# Designing a Minibinder Against Flagellar FliJ

The target is FliJ from Burkholderiaceae, a protein of the bacterial flagellar export machinery. The site lies on its helices and mixes aromatic, aliphatic, polar and charged side chains.

Target sequence: MVKHNPLNTLADLAQDDTDKAARELGRLQGLRTQAEQQLNALTQYRQEYRIRMQAIAAEGMSSSRWHDFSRFLDSLDHAIRQQTNALAKAEADLLAGRANWQQQKRRQNSFDTLITRAETREQQVSARREQRANDEYAARIARQPAAGRT

Starting binder, 64 residues with two helices: SRAELERARPHLKRLFVRVLTQEFRDKVRASGGRGVAALRREKVRSLSDALRGFDKFFDFLRSR

In silico complex, binder last:
């Protein structure tokens, strides 16, 4: 495929770009999973903390201790809000990464199509050339053995 | 369950540090680097408050 070396080079570069996008997509999927797991952990801890805090209050708790526990609950709620935003960002980044991979894949497919068309043209040219050569040989042999013989 | 909370204590503390540190980095990025000293002071105060409450809660649980 010497005539198609530039297309093959472009197709190889497009394959590299697609592979890079796929690796990035895998990284983004891992980040989203991690963010989800962290949010779930914080939410579980908040639920258990609130239950424990209420149970302790029912047994009798100083206002100072109640204030300290309430302040921690506020801090936990803040962390949950921040982690909720982090998960939303990770999901948006993953969506963008998926779109980028699809774009690279379409670009790769376009070069593959161009290469296939170029190969088909070359095969057709080669087949016509070979057919003409065969026809010429057959005609020469027909003339030699007894051109015009009955 | 108290045992589950005690087992989670170091992980929760690390998660607090990670979340609040990431918030600080995001705020610095959004500010274009202006006011970093004030943002750093806010982060230190928020982290100190969160860790103090965290430690007081677990110490109280342990004393029961």
């Amino acid at each position: 495929m010497v005539k198609h070396n530039p297309l093959n080079t472009l197709a190889d570069l497009a394959q590299d770009d697609t592979d890079k996008a796929a690796r990035e997509l895998g990284r983004l999927q891992g980040l989203r999973t991690q963010a989800e797991q962290q949010l779930n952990a914080l939410t579980q801890y908040r639920q258990e903390y609130r239950i424990r805090m209420q149970a302790i209050a029912a047994e009798g708790m100083s206002s100072s201790r109640w204030h300290d526990f309430s302040r921690f609950l506020d801090s936990l709620d803040h962390a949950i809000r921040q982690q909720t935003n982090a998960l939303a960002k990770a999901e948006a980044d993953l969506l963008a990464g998926r779109a980028n991979w699809q774009q690279q894949k379409r670009r790769q497919n376009s070069f593959d199509t161009l290469i296939t068309r170029a190969e088909t043209r070359e095969q057709q040219v080669s087949a016509r050339r070979e057919q003409r050569a065969n026809d010429e040989y057959a005609a020469r042999i027909a003339r030699q053995p007894a051109a015009g013989r009955t | 369950s108290r045992a589950e909370l005690e087992r989670a204590r170091p992980h929760l503390k690390r998660l607090f540090v990670r979340v609040l540190t990431q918030e600080f980095r995001d705020k610095v990025r959004a500010s274009g680097g202006r006011g970093v000293a004030a943002l750093r002071r806010e982060k230190v105060r928020s982290l100190s408050d969160a860790l103090r409450g965290f430690d007081k809660f677990f110490d109280f649980l342990r004393s029961r």

Every structure and binding effect described here is computed rather than measured. Each variant is built on the running best and compared with it. Mutated residues belong to the binder, and the residues they touch belong to FliJ.

## 1. Phe16 to Thr

Phe16 lies in helix 1. Its contacts are unknown, because the starting design cannot be placed reliably on FliJ. Swap in Thr and the predicted binding ends up weaker, so the start remains the running best. The variant cannot be placed either, leaving no contacts to explain the loss.

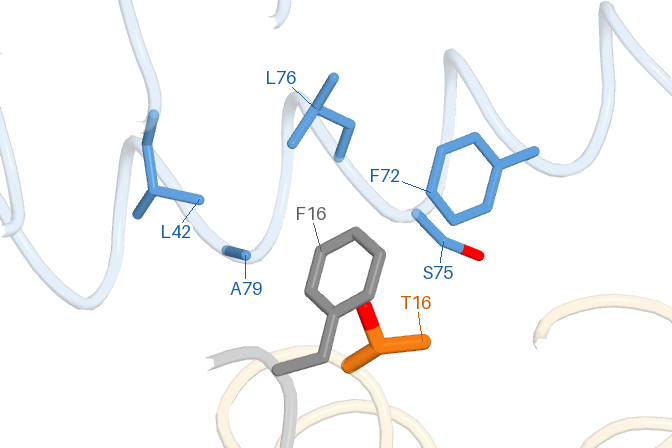
Phe16 (gray) to Thr (orange), with target Leu42, Phe72, Ser75, Leu76 and Ala79 in blue. Only one of the repeated predictions is pictured each time, with dashes for its possible hydrogen bonds; the text follows the consensus of the predictions, so the two can differ.

## 2. Ser1 to Tyr and Val19 to Tyr

Ser1 sits in the N-terminal loop and Val19 in helix 1, neither with known partners. The short version for two tyrosines: likely worse binding in the model. The pose stays uncertain and the effects cannot be separated. Both mutations are dropped.

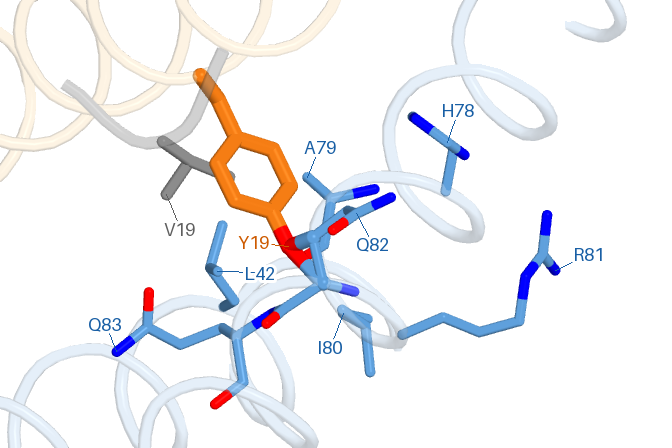
Val19 to Tyr, with target Leu42 and His78 through Gln83.

## 3. Arg18 to Ser and Ser48 to Thr

Arg18 in helix 1 and Ser48 in helix 2 also lack assignable contacts. Summed up briefly, the prediction is far better, and this variant becomes the running best.

The binder now adopts a defined pose, in which Ser18 grazes target Gln38 and Thr48 makes no consistent contact. Removing a long, charged arginine may let helix 1 settle, but neither mutation can be credited alone.

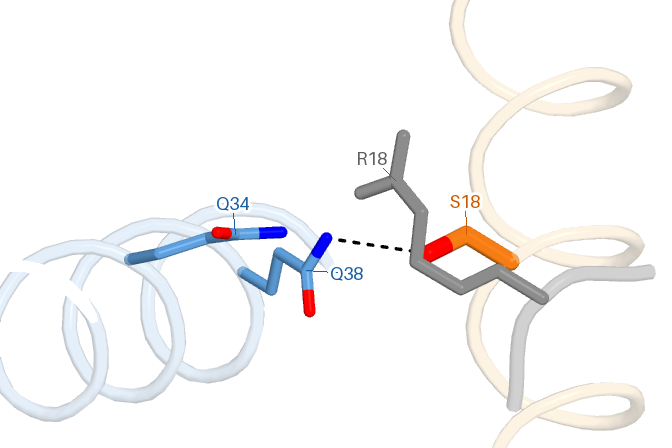
Arg18 to Ser, with target Gln34 and Gln38.

## 4. Gln22 to Arg and Phe60 to Leu

Gln22 in helix 1 brushes target Gln82, while Phe60 in helix 2 rests against Ile56, Arg65 and Phe69. The pair is predicted to give a worse binder and is discarded.

Arg22 hydrogen-bonds to target Gln83, but Leu60 no longer reaches Ile56. Binder Val19 also loses its contact with Gln83, and binder Asp26 its hydrogen bond to Gln82. Lost packing may outweigh the new bond, though either mutation could be responsible.

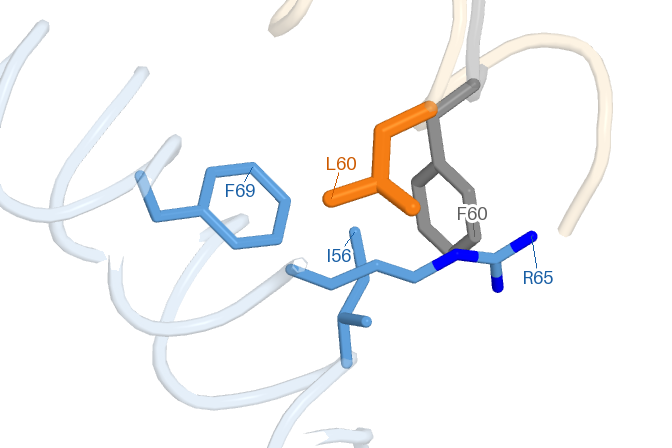
Phe60 to Leu, with target Ile56, Arg65 and Phe69.

## 5. Glu23 to His

Glu23 in helix 1 hydrogen-bonds to target His78 and lies against both His78 and Gln82. Swap in His and the design ends up a far weaker predicted binder, so Glu stays. No reliable pose remains, which suggests that an imidazole cannot replace the carboxylate as a partner for His78.

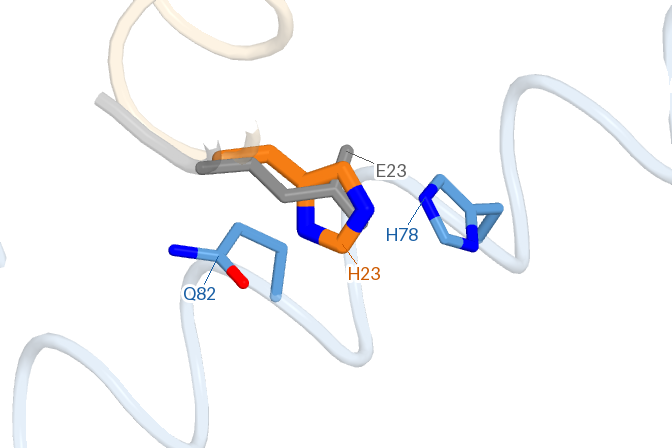
Glu23 to His, laid onto the earlier design's pose, with target His78 and Gln82.

## 6. Glu23 to Thr

The same glutamate, beside target His78 and Gln82, now becomes a small polar residue. In short, Thr gives far worse predicted binding and is rejected. The pose again becomes uncertain. Threonine, like histidine, can form hydrogen bonds, so the position probably needs glutamate's reach, its charge or both.

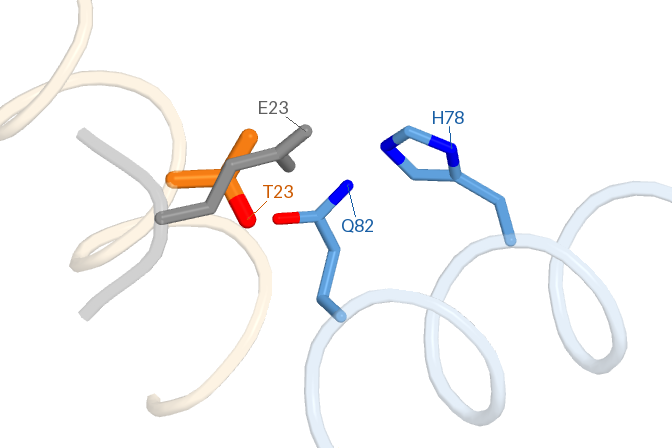
Glu23 to Thr, with target His78 and Gln82.

## 7. Leu15 to Ala

Leu15 in helix 1 nestles against target Gln38 and Leu42. In two words, the prediction for Ala is far worse, and Leu is retained. The binder loses its defined placement, plausibly because a methyl group cannot cover the surface that leucine buries.

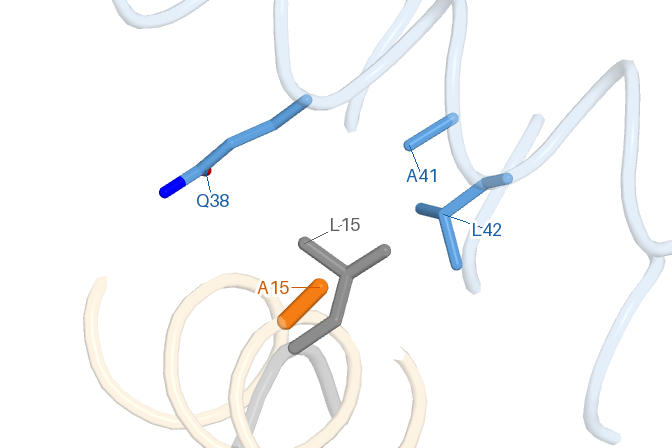
Leu15 to Ala, with target Gln38, Ala41 and Leu42.

## 8. Phe57 to His

Phe57 in helix 2 contacts the aromatic target residues Tyr49 and Phe69. The His variant registers as a much worse binder in the calculation and is set aside. It has no dependable pose. A smaller, more polar ring is probably costly to bury among these aromatics.

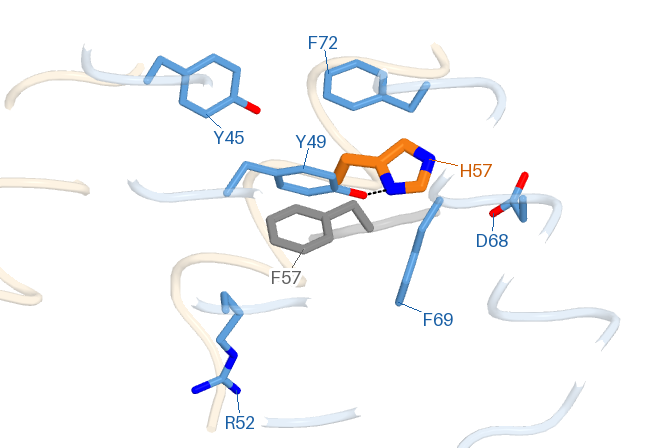
Phe57 to His, with target residues including Tyr49, Phe69 and Phe72.

## 9. Asp49 to Glu

Asp49 in helix 2 forms a salt bridge with target Arg71. Swap in Glu and predicted binding ends up far stronger, giving a new running best.

Glu49 makes the same salt bridge, while binder Asp26 loses its hydrogen bond to target Gln82. The extra methylene might ease the geometry in this particular design, but the contacts do not explain so large a gain.

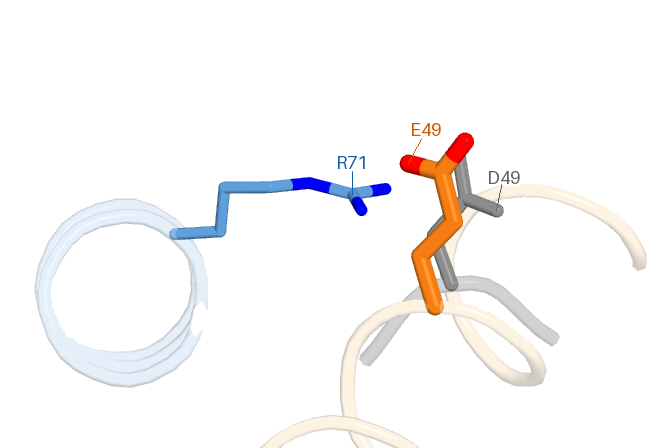
Asp49 to Glu, with target Arg71.

## 10. Leu12 to Tyr and Glu23 to Ile

In helix 1, Leu12 leans on target Tyr45, while Glu23 bonds to His78 and touches Gln82. The short version for this pair: far worse predicted binding, and neither is kept.

The binder can no longer be placed with confidence. Isoleucine cannot make the bond to His78, which fits the earlier losses at position 23. The effect of Tyr12 alone is unknown.

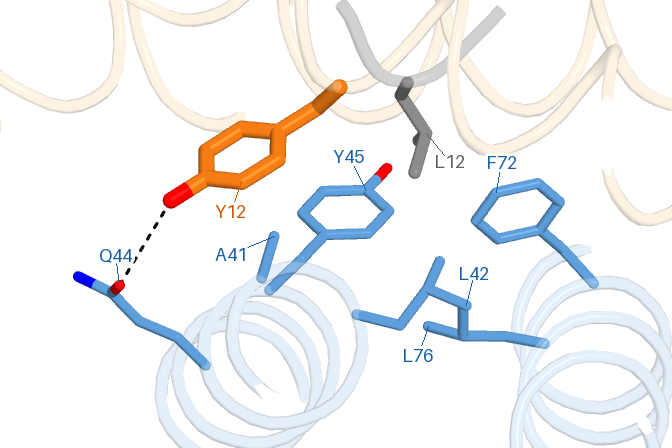
Leu12 to Tyr, with target residues including Tyr45, Phe72 and Leu76.

## 11. Glu23 to Thr, with Glu49 present

Glu23 still engages target His78 and Gln82 in the design carrying Glu49. Summed up, the prediction for Thr is again far worse, so Glu23 remains. The pose is lost as before, suggesting that the gain in helix 2 cannot compensate for this polar contact.

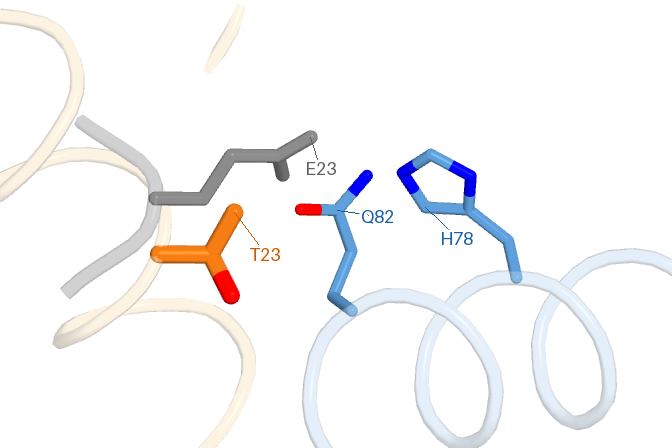
Glu23 to Thr, shown beside target His78 and Gln82.

## 12. Phe54 to Ala

Phe54 in helix 2 sits against target Phe72. The model marks the Ala variant as probably a better binder, and it becomes the running best.

Ala54 still touches Phe72, and binder Phe58 now meets target Tyr49. The smaller side chain may relieve crowding and let the helix sit more snugly.

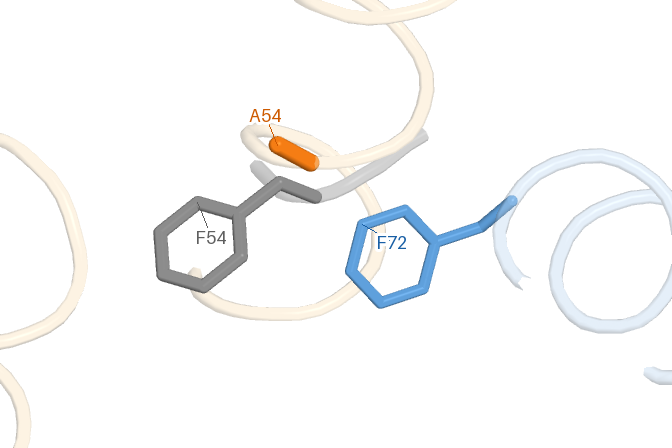
Phe54 to Ala, with target Phe72.

## 13. Phe16 to Tyr

In the running best, Phe16 covers target Phe72, Ser75, Leu76 and Ala79. Swap in Tyr and the design is expected to bind much as before, so Phe stays. Tyr16 loses Phe72 but keeps the other partners, and the shared ring probably preserves enough packing.

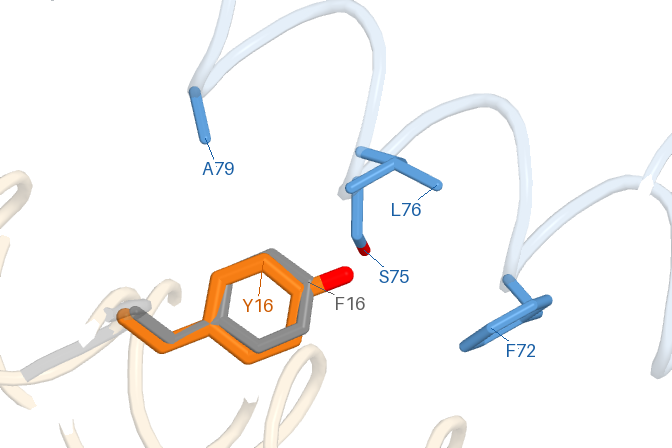
Phe16 to Tyr, with target Phe72, Ser75, Leu76 and Ala79.

## 14. Glu49 to Asp

Glu49, paired with target Arg71, reverts to its starting identity. In short, little change in binding is predicted, and Glu is retained.

Asp49 keeps the salt bridge. Glutamate's advantage in variant 9 is therefore not general. It may depend on position 54, which has since become Ala, though the contacts do not settle this.

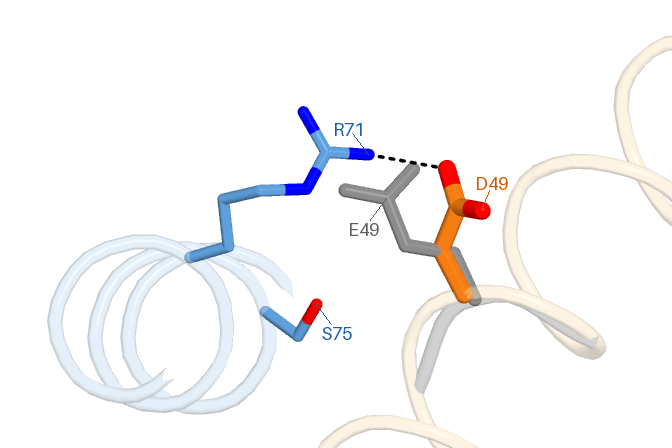
Glu49 to Asp, with target Arg71 and Ser75.

## 15. Ala8 to Gln and His11 to Arg

Ala8 and His11 in helix 1 both touch target Tyr45, and His11 also hydrogen-bonds to it. In a word, the prediction is neutral, and neither mutation is carried forward.

Gln8 stays against Tyr45 and adds hydrogen bonds to target Glu48 and Tyr49, whereas Arg11 only skims Tyr45. Gain and loss may cancel.

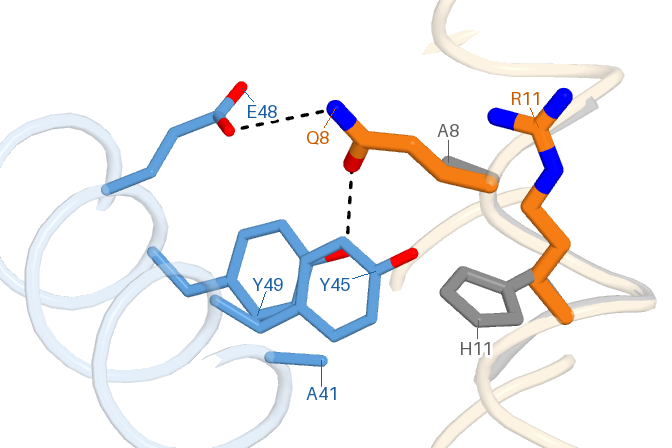
Ala8 to Gln and His11 to Arg, with target Ala41, Tyr45, Glu48 and Tyr49.

## 16. Val19 to Ser

Val19 in helix 1 contacts target Ala79, Gln82 and Gln83. Ser is computed to be a roughly neutral change, so Val stays. Ser19 gives up the glutamines but still touches Ala79 and hydrogen-bonds to its backbone, perhaps offsetting the lost packing.

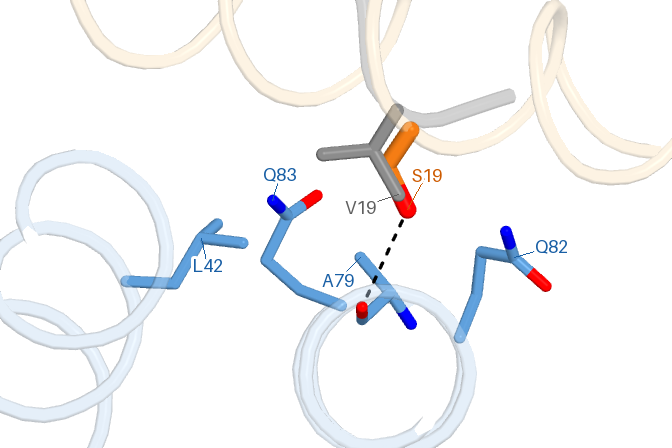
Val19 to Ser, with target Leu42, Ala79, Gln82 and Gln83.

## 17. Leu61 to Phe

Leu61, late in helix 2, only just reaches target Arg52 and Ile56. Swap in Phe and predicted binding ends up about level with the running best, which keeps Leu.

Phe61 presses against target Arg52, Ile56 and Phe69, while binder Phe57 gains contact with Arg52 and binder Arg64 with Ile56. Why this extra packing brings no benefit is unclear.

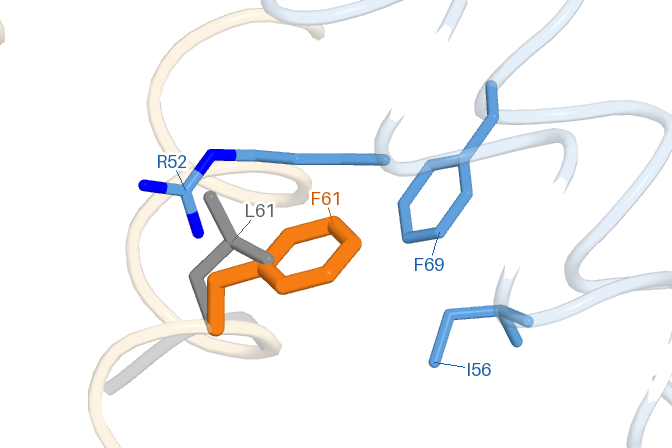
Leu61 to Phe, with target Arg52, Ile56 and Phe69.

## 18. Phe58 to Leu

Phe58 in helix 2 lies against target Tyr49. The short version for Leu: likely no change in modelled binding, so Phe is retained. Leu58 keeps that contact and binder Leu61 settles against target Arg52, suggesting that position 58 does not require a ring.

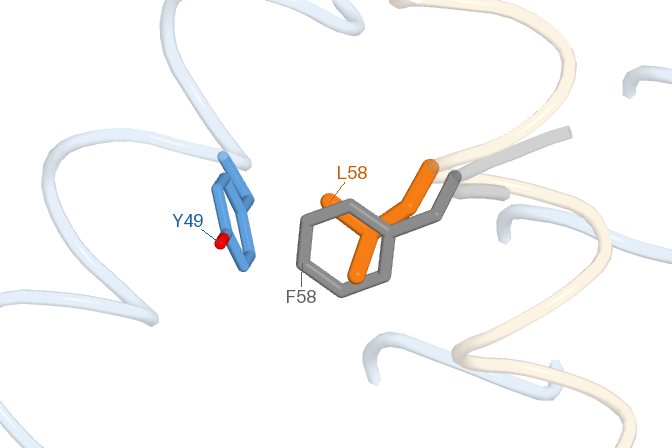
Phe58 to Leu, with target Tyr49.

## The overall best design

Variant 12 is the overall best, carrying Arg18 to Ser, Ser48 to Thr, Asp49 to Glu and Phe54 to Ala. It is predicted to bind far better than the start, through a confidently modelled interface.

Final sequence: SRAELERARPHLKRLFVSVLTQEFRDKVRASGGRGVAALRREKVRSLTEALRGADKFFDFLRSR

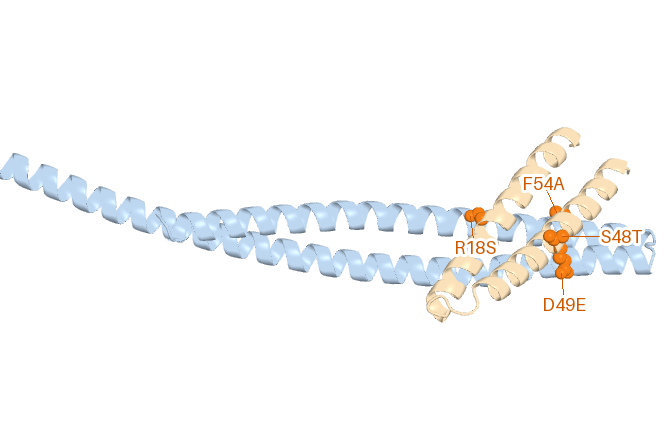
The final complex, with FliJ pale blue, the binder pale orange and side chains that differ from the start as orange spheres.

## What FliJ wants from a binder

The predictions favor a hydrophobic face flanked by polar contacts. The clearest preferences are binder Leu15 against target Gln38 and Leu42, Phe57 among target Tyr49, Phe69 and Phe72, and Glu23 hydrogen-bonded to target His78. Binder Leu12, Phe16 and Phe60 extend the nonpolar face, with Tyr also tolerated at position 16.

Around this face, the model pairs an acidic residue at binder position 49 with target Arg71, and either Glu or Asp serves once Ala54 is present. Binder Lys56 and Arg64 form salt bridges with target Asp68 and Glu59, respectively, while binder Arg29 lies near the like-charged target Lys89. No variant tests these three positions.

The predictions also favor a small residue at binder position 54, facing target Phe72, and Ser18 together with Thr48. Positions 19, 58 and 61 accept Ser, Leu and Phe, respectively, without benefit. The changes to avoid are shrinking Leu15, putting a polar ring at position 57 and replacing Glu23 with His or Thr. Thr at position 16 is also disfavored, at least in the starting design. Added contacts alone do not ensure better predicted binding.